How does an antibody grip a surface that is both greasy and charged? This site on a YciI family protein from Bacteroidota mixes leucines and aromatic rings with arginines and acidic side chains, so a binder has to cover the nonpolar parts without stranding the polar ones.

The target sequence: MKQYLLLLKGKKELDYSPEQLQKRLEEYRTWVTTIEEHYVADNRLERIGAHISQKNEITTDGPFLEAKEIIAGFIIIKATNLDEAVTISNSSPLLNYFEIYVRPMVPND

The starting antibody Fv: VH: QVQLVESGGGLVKPGGSLRLSCAASGFTFSYYSMSWVRQAPGKGLEWVGRITDKLDLYTTDYAAPVKGRFTFSRDDSKNTLYLQMSSLKTEDTALYYCTTDNDNWFSLSNLKDYWGQGTLVTVSS VL: DIQMTQSPSSLSASVGDRVTITCRASQSVGRWFNWYQQKPGKAPKFLIYAVKRLAGGVPSRFRGSGSGTDFTLTISSLQPEDFATYYCQQSGVTTDTFGQGTKVEIK

A model of the two together, with the target as the first chain:
């Protein structure tokens, strides 16, 4: 099976209560369980970063960037084709909080 | 080299208070959720609680036997985890480990399992 | 709270034996299930995570299996360094739970 990168794009400032964070995690864990055979890895990304559009043109991700341009994390899944990867991604409860970009990965050995 | 070093254990009477510290080095402490795990002499492991990192808003969760009596805190600028214990009972007697909490809501790929050597707390009349 | 029950509480085995330890959760824990090894006087060591994935440096004679509520740790050919106490653990959203432990002793 081929790997697909799911980029989680969302608002810069997500004002969650502790209870809302717990609910989001429970929903996510339930979803990961349903897709266990496809799940490879994930990680959170920090809210601060940099965009370099060309040499010496550097924009930092901070309070001045629009929230929907912040990449909050990623998930790697495996699937037989892009249609299946999209179907899996579309079932994610993370769509309540993020947009998901599904990108096929070039195979590595 | 990663190190977790607990301190502050000792002998205390029932109803007393004690503060444990865990000094961390060799990794980026502020991006790890942390747990306390205890082990009574000759007994098994017992999870005490967790404090999450800054990205998860420093939330805390406690095991039922200690809820309301124990309070976790952390100072990321000092790479230090704290356990404030109050209303101590004889059943709180144990070796207290601090450890990284590897199963955040993300990531199986970056699991780290760092443990200190523990600090002994004895609650006795 | 989720309760984790290991069986047996202890066992005696010889070098080269196949050893099997079971752990039952009071409710389904999914992939958030781990095994730890602890030798006397030492801190616990992460052995297996996500039910079946070996932690770094863990020999291939260790195998985790199971799903839902029932999980198994198998040592295919027991070595002298494997005499230890083994703990299962579930990692919950709010709380974690260890099993009571299984002591593996030399026969």
């Amino acid at each position: 099976m081929k790997q697909y990168l799911l980029l989680l794009k969302g608002k810069k400032e997500l004002d969650y209560s502790p209870e809302q964070l717990q609910k989001r995690l429970e929903e996510y864990r339930t979803w990961v369980t349903t897709i266990e055979e496809h799940y490879v890895a994930d990680n959170r990304l920090e809210r601060i970063g940099a965009h370099i559009s060309q040499k010496n043109e550097i924009t930092t991700d901070g309070p001045f960037l629009e929230a929907k341009e912040i990449i909050a994390g990623f998930i790697i899944i495996k699937a037989t084709n892009l249609d299946e990867a999209v179907t899996i991604s579309n079932s994610s409860p993370l769509l309540n909080y993020f947009e998901i970009y599904v990108r096929p990965m070039v195979p590595n050995d | 080299q990663v190190q977790l070093v607990e301190s502050g254990g000792g002998l205390v009477k029932p109803g007393g208070s004690l503060r444990l510290s865990c000094a961390a080095s060799g990794f980026t402490f502020s991006y790890y959720s942390m747990s306390w795990v205890r082990q009574a002499p000759g007994k098994g492991l017992e999870w005490v609680g967790r404090i999450t990192d800054k990205l998860d808003l420093y939330t805390t969760d406690y095991a039922a036997p200690v809820k309301g009596r124990f309070t976790f805190s952390r100072d990321d600028s000092k790479n230090t985890l704290y356990l404030q214990m109050s209303s101590l009972k004889t059943e709180d007697t144990a070796l207290y480990y601090c450890t990284t909490d590897n199963d955040n809501w993300f990531s199986l790929s970056n699991l780290k399992d760092y443990w200190g050597q523990g600090t002994l707390v004895t609650v006795s009349s | 709270d989720i309760q984790m029950t290991q069986s047996p509480s202890s066992l005696s085995a010889s070098v080269g034996d196949r050893v099997t330890i079971t752990c039952r959760a009071s409710q389904s824990v999914g992939r958030w299930f781990n095994w730890y090894q602890q030798k006397p006087g030492k801190a616990p060591k992460f052995l297996i995570y996500a039910v079946k994935r070996l932690a770094g440096g863990v020999p291939s004679r260790f195998r985790g299996s199971g799903s839902g509520t029932d999980f198994t740790l198998t040592i295919s050919s027991l070595q002298p360094e494997d005499f230890a106490t083994y703990y299962c653990q579930q990692s919950g959203v709010t709380t974690d739970t260890f099993g009571q432990g299984t002591k593996v002793e030399i026969k």

All structures and outcomes here are model predictions rather than experimental results. Numbering runs sequentially along each chain, not by an antibody scheme. Binder residues are marked VH or VL, and unmarked residues are the target's.

## Mutant 1: VH 31, 53 and 107

VH Tyr31→His changes a hydrogen-bond partner of Glu46, VH Asp53→Ser a salt-bridge partner of Arg44, and VH Ser107→Tyr a residue whose backbone bonds to Asp42. With these replacements, the antibody is predicted to bind worse than the starting design, which remains the current lead.

The histidine keeps Glu46, but the salt bridge goes, and the tyrosine lies against Val32 and Tyr39 in a shifted pose. Either lost polar contact could be responsible.

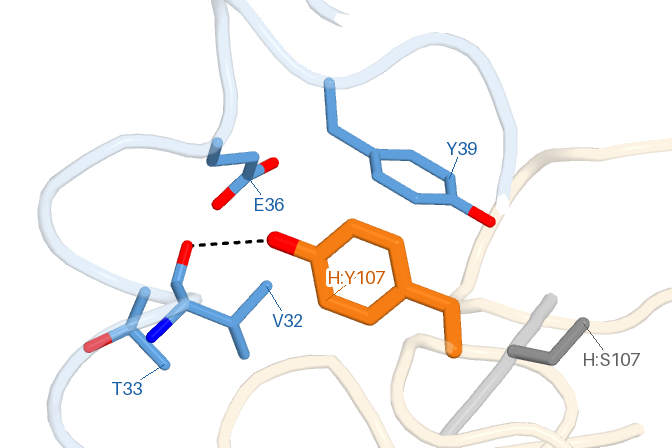
VH Ser107→Tyr near Val32, Thr33, Glu36 and Tyr39, with the old binder laid onto the new pose; the old side chain is gray, the new one orange and the target blue. In every panel, a dashed line is a polar contact in that particular model; the text counts only contacts that most of the models share.

## Mutant 2: VH 59 and 107, VL 93

VH Thr59→Ile alters a contact with Pro18, and VH Ser107→Phe revisits the Asp42 partner. VL Val93→Glu puts a charge where valine meets Gln22, Leu25, Glu26 and Arg29. Predicted affinity falls sharply, so the lead stands.

No reliable pose emerges. Repulsion from Glu26 is conceivable, but the three effects cannot be separated.

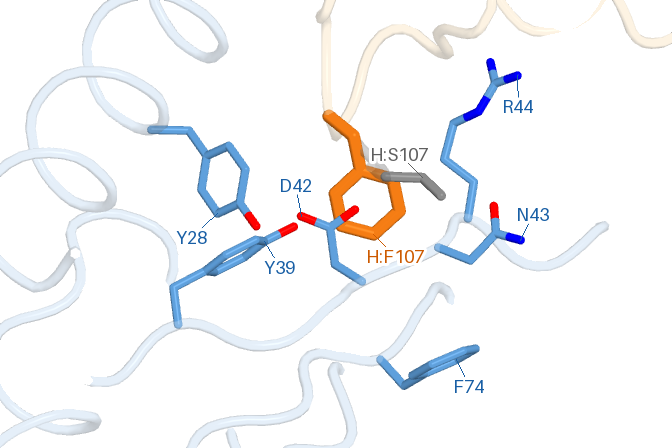
VH Ser107→Phe laid onto the earlier design's pose, near Tyr28, Asp42 and Arg44.

## Mutant 3: VH 106

VH Phe106→Leu trims a CDR-H3 ring that rests against Leu8, Tyr28, Asn43 and Arg44. The replacement is likely neutral for binding and is not adopted.

Leucine gives up Leu8 but adds Asp42, suggesting that an aromatic ring is dispensable here.

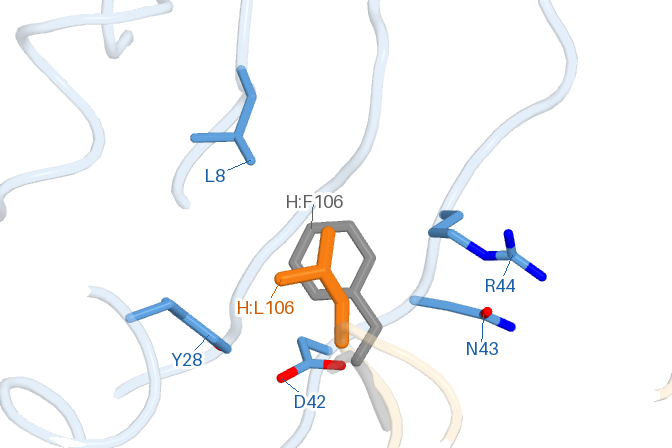
VH Phe106→Leu among Leu8, Tyr28, Asp42, Asn43 and Arg44.

## Mutant 4: VH 104

VH Asn104→Asp adds a charge to a residue that only grazes Arg29. The modelled interaction weakens, and the lead is unchanged.

An acid near arginine sounds attractive, yet the mutant finds no convincing pose, leaving no contacts to explain the result.

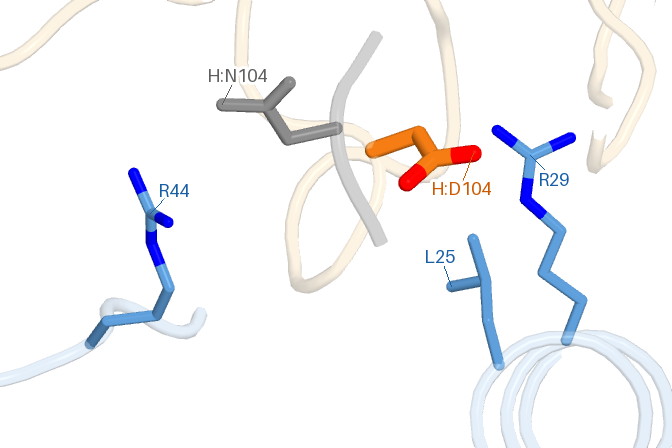
VH Asn104→Asp laid onto the earlier design's pose, beside Leu25, Arg29 and Arg44.

## Mutant 5: VH 31

VH Tyr31→Asn shrinks the CDR-H1 residue that touches and hydrogen-bonds to Glu46. It appears beneficial to predicted binding and becomes the current lead.

Asparagine keeps both interactions, while VH Leu55 gains Arg47 and VH Leu57 gains Pro18. Perhaps the compact amide lets neighbouring CDR-H2 settle closer.

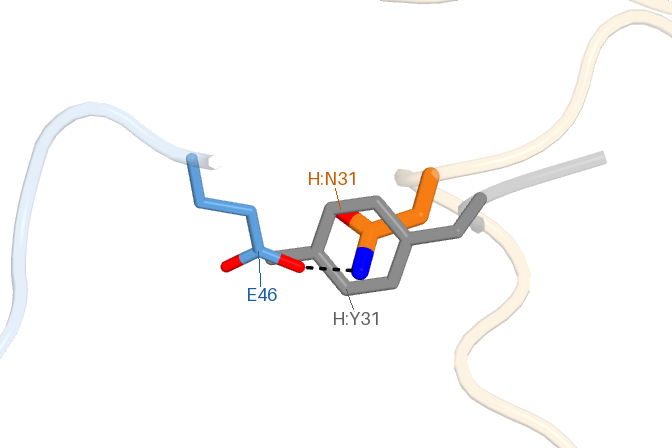
VH Tyr31→Asn beside Glu46.

## Mutant 6: VH 104 and 106, VL 31

VH Asn104→Gln lengthens a residue now brushing Leu25 and Arg44, and VH Phe106→Leu replaces the ring against Tyr28 and Asp42. VL Arg31→Ile removes a salt bridge to Glu36 and a contact with Tyr39. With all three, the antibody is expected to bind better, and they are carried forward.

VH Leu106 nestles among Leu8, Tyr28, Asp42, Asn43, Arg44, Gly73 and Ile75, with backbone hydrogen bonds to Tyr28 and Arg44. VL Ile31 meets Thr33 and Glu36, while VH Gln104 makes only glancing contact. CDR-H3 seems better seated, but leucine alone was neutral earlier, so the credit belongs to the combination.

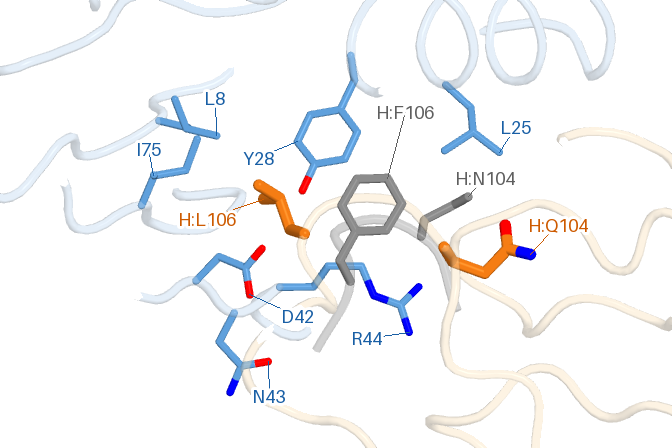
VH Phe106→Leu and VH Asn104→Gln near Leu8, Leu25, Tyr28, Arg44 and Ile75.

## Mutant 7: VH 105

VH Trp105→Leu replaces an indole spanning Arg24, Tyr28, Arg44, Leu94 and Phe98. Computed affinity drops, and the lead keeps its tryptophan.

Leucine reaches only Leu25. Being hydrophobic is apparently not enough to cover this broad patch.

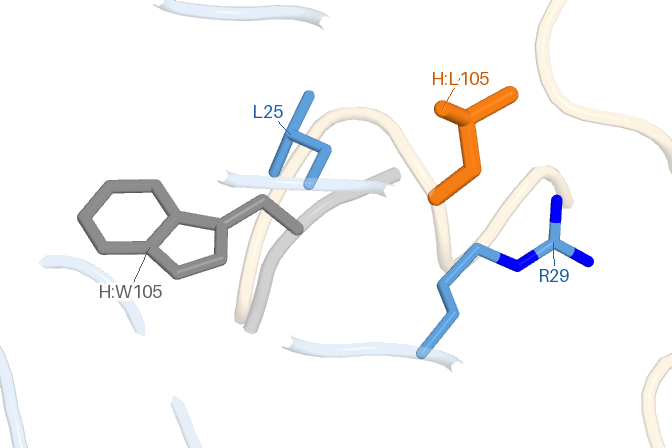
VH Trp105→Leu near Leu25 and Arg29, with the old binder laid onto the new pose.

## Mutant 8: VH 33

VH Ser33→Trp puts a large ring at a CDR-H1 position with no lasting target contact. It is likely beneficial for binding and joins the current lead.

The indole lies against Leu25, plausibly covering unused nonpolar surface. VH Gln104 now hydrogen-bonds to Arg44, while VH Asp53 loses its salt bridge to that arginine.

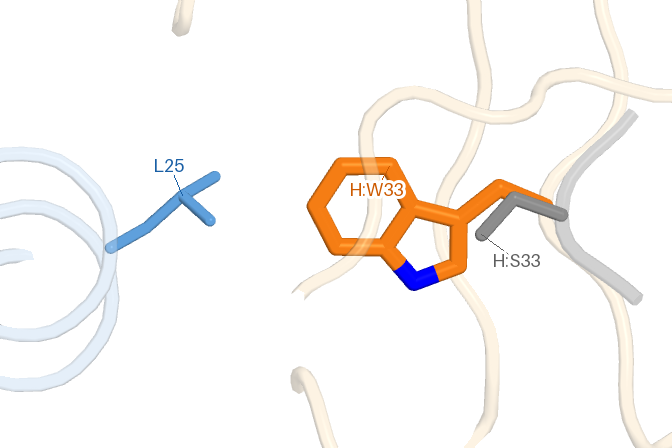
VH Ser33→Trp beside Leu25.

## Mutant 9: VL 91

VL Ser91→Asp changes a CDR-L3 residue that hydrogen-bonds to Arg29 through both backbone and side chain. The predicted interaction is greatly weakened, and the mutant is dropped.

Only the backbone bond survives, and the aspartate forms no salt bridge. The small hydroxyl probably fits a geometry that the carboxylate cannot.

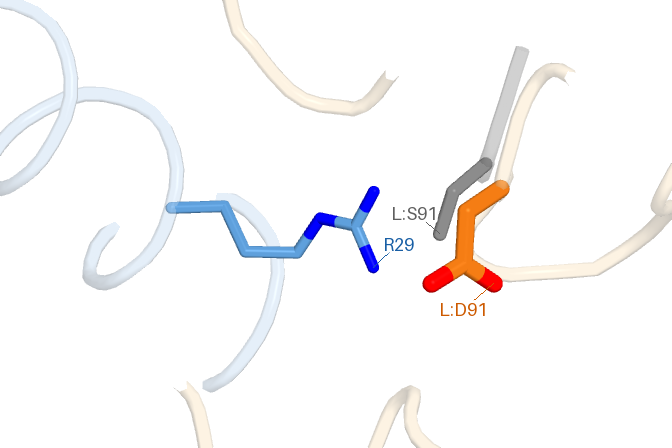
VL Ser91→Asp beside Arg29.

## Mutant 10: VH 104 and 107, VL 91

VH Gln104→Phe replaces the amide bonded to Arg44, VH Ser107→Gly strips the side chain from an Asp42 partner, and VL Ser91→Pro alters the Arg29 contact. The set appears highly detrimental to modelled binding and is discarded.

Glycine and proline keep their backbone bonds, but the side-chain bonds to Arg44 and Arg29 vanish, and phenylalanine scarcely meets the target. Those losses may matter, though none is tested alone here.

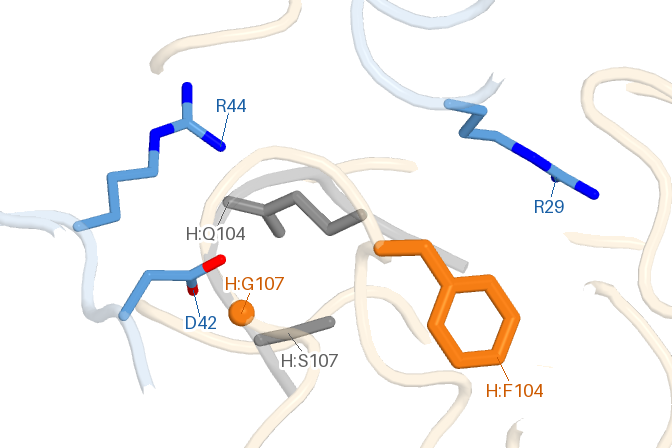
VH Gln104→Phe and VH Ser107→Gly near Arg29, Asp42 and Arg44.

## Mutant 11: VH 105

VH Trp105→Tyr offers a different aromatic where the indole now touches Leu8, Arg24, Tyr28, Leu94 and Phe98. With tyrosine, the antibody is predicted to bind worse, so the lead stays.

The ring keeps Tyr28 and adds Leu25 and Arg44, but misses the rest. Tryptophan's reach seems to matter more than aromaticity itself.

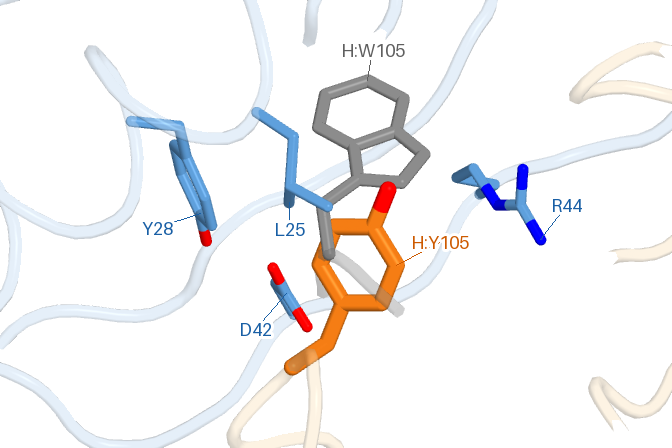
VH Trp105→Tyr near Leu25, Tyr28, Asp42 and Arg44, with the old binder laid onto the new pose.

## Mutant 12: VH 103, 106 and 108

VH Asp103→Asn neutralises a salt-bridge partner of Arg29, and VH Leu106→Phe enlarges the residue between Tyr28 and Ile75. VH Leu108→Ile reshapes one that touches Tyr39 and bonds to Asp42 through its backbone. Expected affinity falls steeply, and none is kept.

All three positions largely let go of the target. VH Asp53 and VH Asp56 gain salt bridges to Arg44, which apparently cannot make up for a loosened CDR-H3.

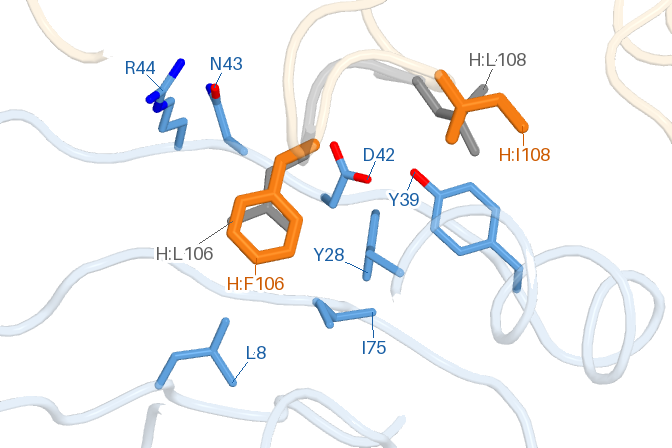
VH Leu106→Phe and VH Leu108→Ile near Leu8, Tyr28, Tyr39, Asp42 and Ile75.

## Mutant 13: VH 106

VH Leu106→Phe now comes alone, in the pocket lined by Leu8, Tyr28, Gly73 and Ile75. It is likely very detrimental to binding, and leucine stays.

Phenylalanine keeps most neighbours but loses Gly73 and the backbone bond to Tyr28. VH Trp105 also leaves Leu8, and VH Ser107 releases Asp42. The two residues were interchangeable in the starting design, so the remodelled interface may have less room for a ring.

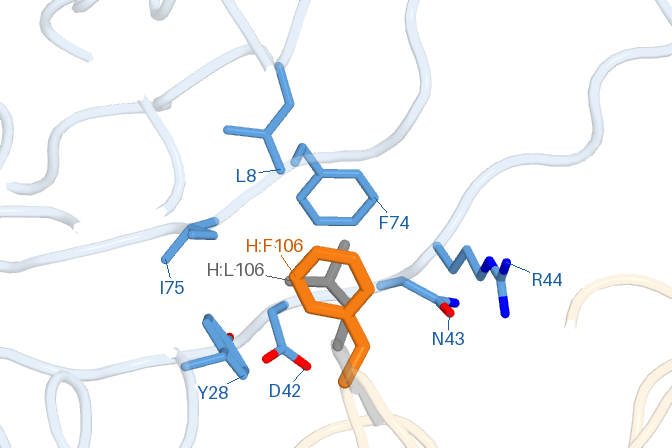
VH Leu106→Phe among Leu8, Tyr28, Asp42, Arg44 and Ile75.

## Mutant 14: VH 106, VL 91 and 93

VH Leu106→Lys brings a charge to the same pocket, VL Ser91→Asn changes the Arg29 partner, and VL Val93→Tyr enlarges a contact with Gln22, Leu25 and Glu26. The computed interaction is much weakened, leaving the lead in place.

No trustworthy pose results. Burying lysine could be costly, but either VL replacement may contribute.

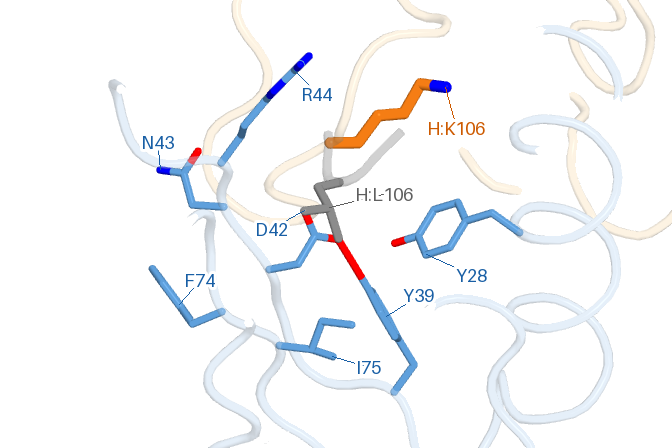
VH Leu106→Lys near Tyr28, Asp42, Arg44 and Ile75.

## Mutant 15: VH 105

VH Trp105→Gln puts a polar amide in place of the ring touching Leu8, Arg24, Tyr28, Leu94 and Phe98. It appears severely detrimental to predicted binding and is not retained.

Glutamine makes no persistent contact, presumably lacking both the breadth and the nonpolar surface for this patch.

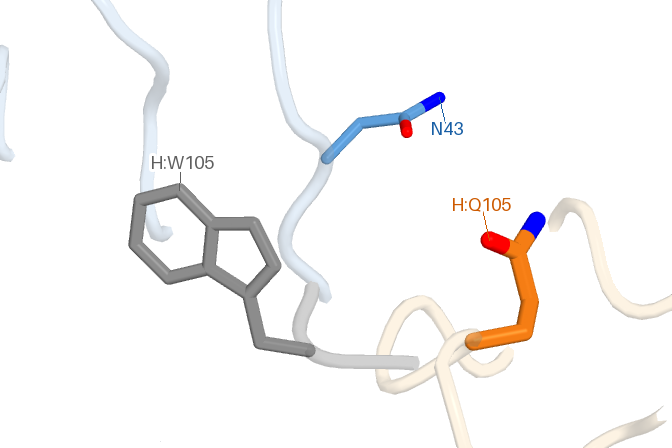
VH Trp105→Gln near Asn43, with the old binder laid onto the new pose.

## What this target wants

The best design is mutant 8, carrying VH Tyr31→Asn, VH Ser33→Trp, VH Asn104→Gln, VH Phe106→Leu and VL Arg31→Ile. It has a confidently modelled interface and is predicted to bind far better than the start.

Its sequence: VH: QVQLVESGGGLVKPGGSLRLSCAASGFTFSNYWMSWVRQAPGKGLEWVGRITDKLDLYTTDYAAPVKGRFTFSRDDSKNTLYLQMSSLKTEDTALYYCTTDNDQWLSLSNLKDYWGQGTLVTVSS VL: DIQMTQSPSSLSASVGDRVTITCRASQSVGIWFNWYQQKPGKAPKFLIYAVKRLAGGVPSRFRGSGSGTDFTLTISSLQPEDFATYYCQQSGVTTDTFGQGTKVEIK

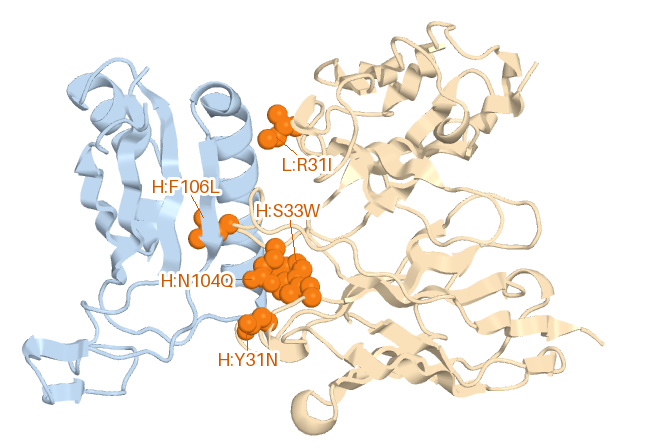
The whole final complex, with the target pale blue, the binder pale orange and side chains that differ from the start as orange spheres.

The predictions favor a hydrophobic CDR-H3 core: a broad tryptophan at VH 105 reaching Leu94 and Phe98, and leucine at VH 106 against Leu8 and Ile75. A second tryptophan, at VH 33, covers Leu25.

Around that core they favor well-placed polar groups: a compact amide at VH 31 for Glu46 and a small hydroxyl at VL 91 for Arg29. The best model also pairs VH Asp103 with Arg29, VH Gln104 with Arg44, and the backbone of VH 107–109 with Asp42, though these contacts are not individually tested.

They disfavor shrinking VH Trp105, restoring the ring at VH 106 in this design, and adding acids at VH 104 or VL 91 simply because an arginine is nearby.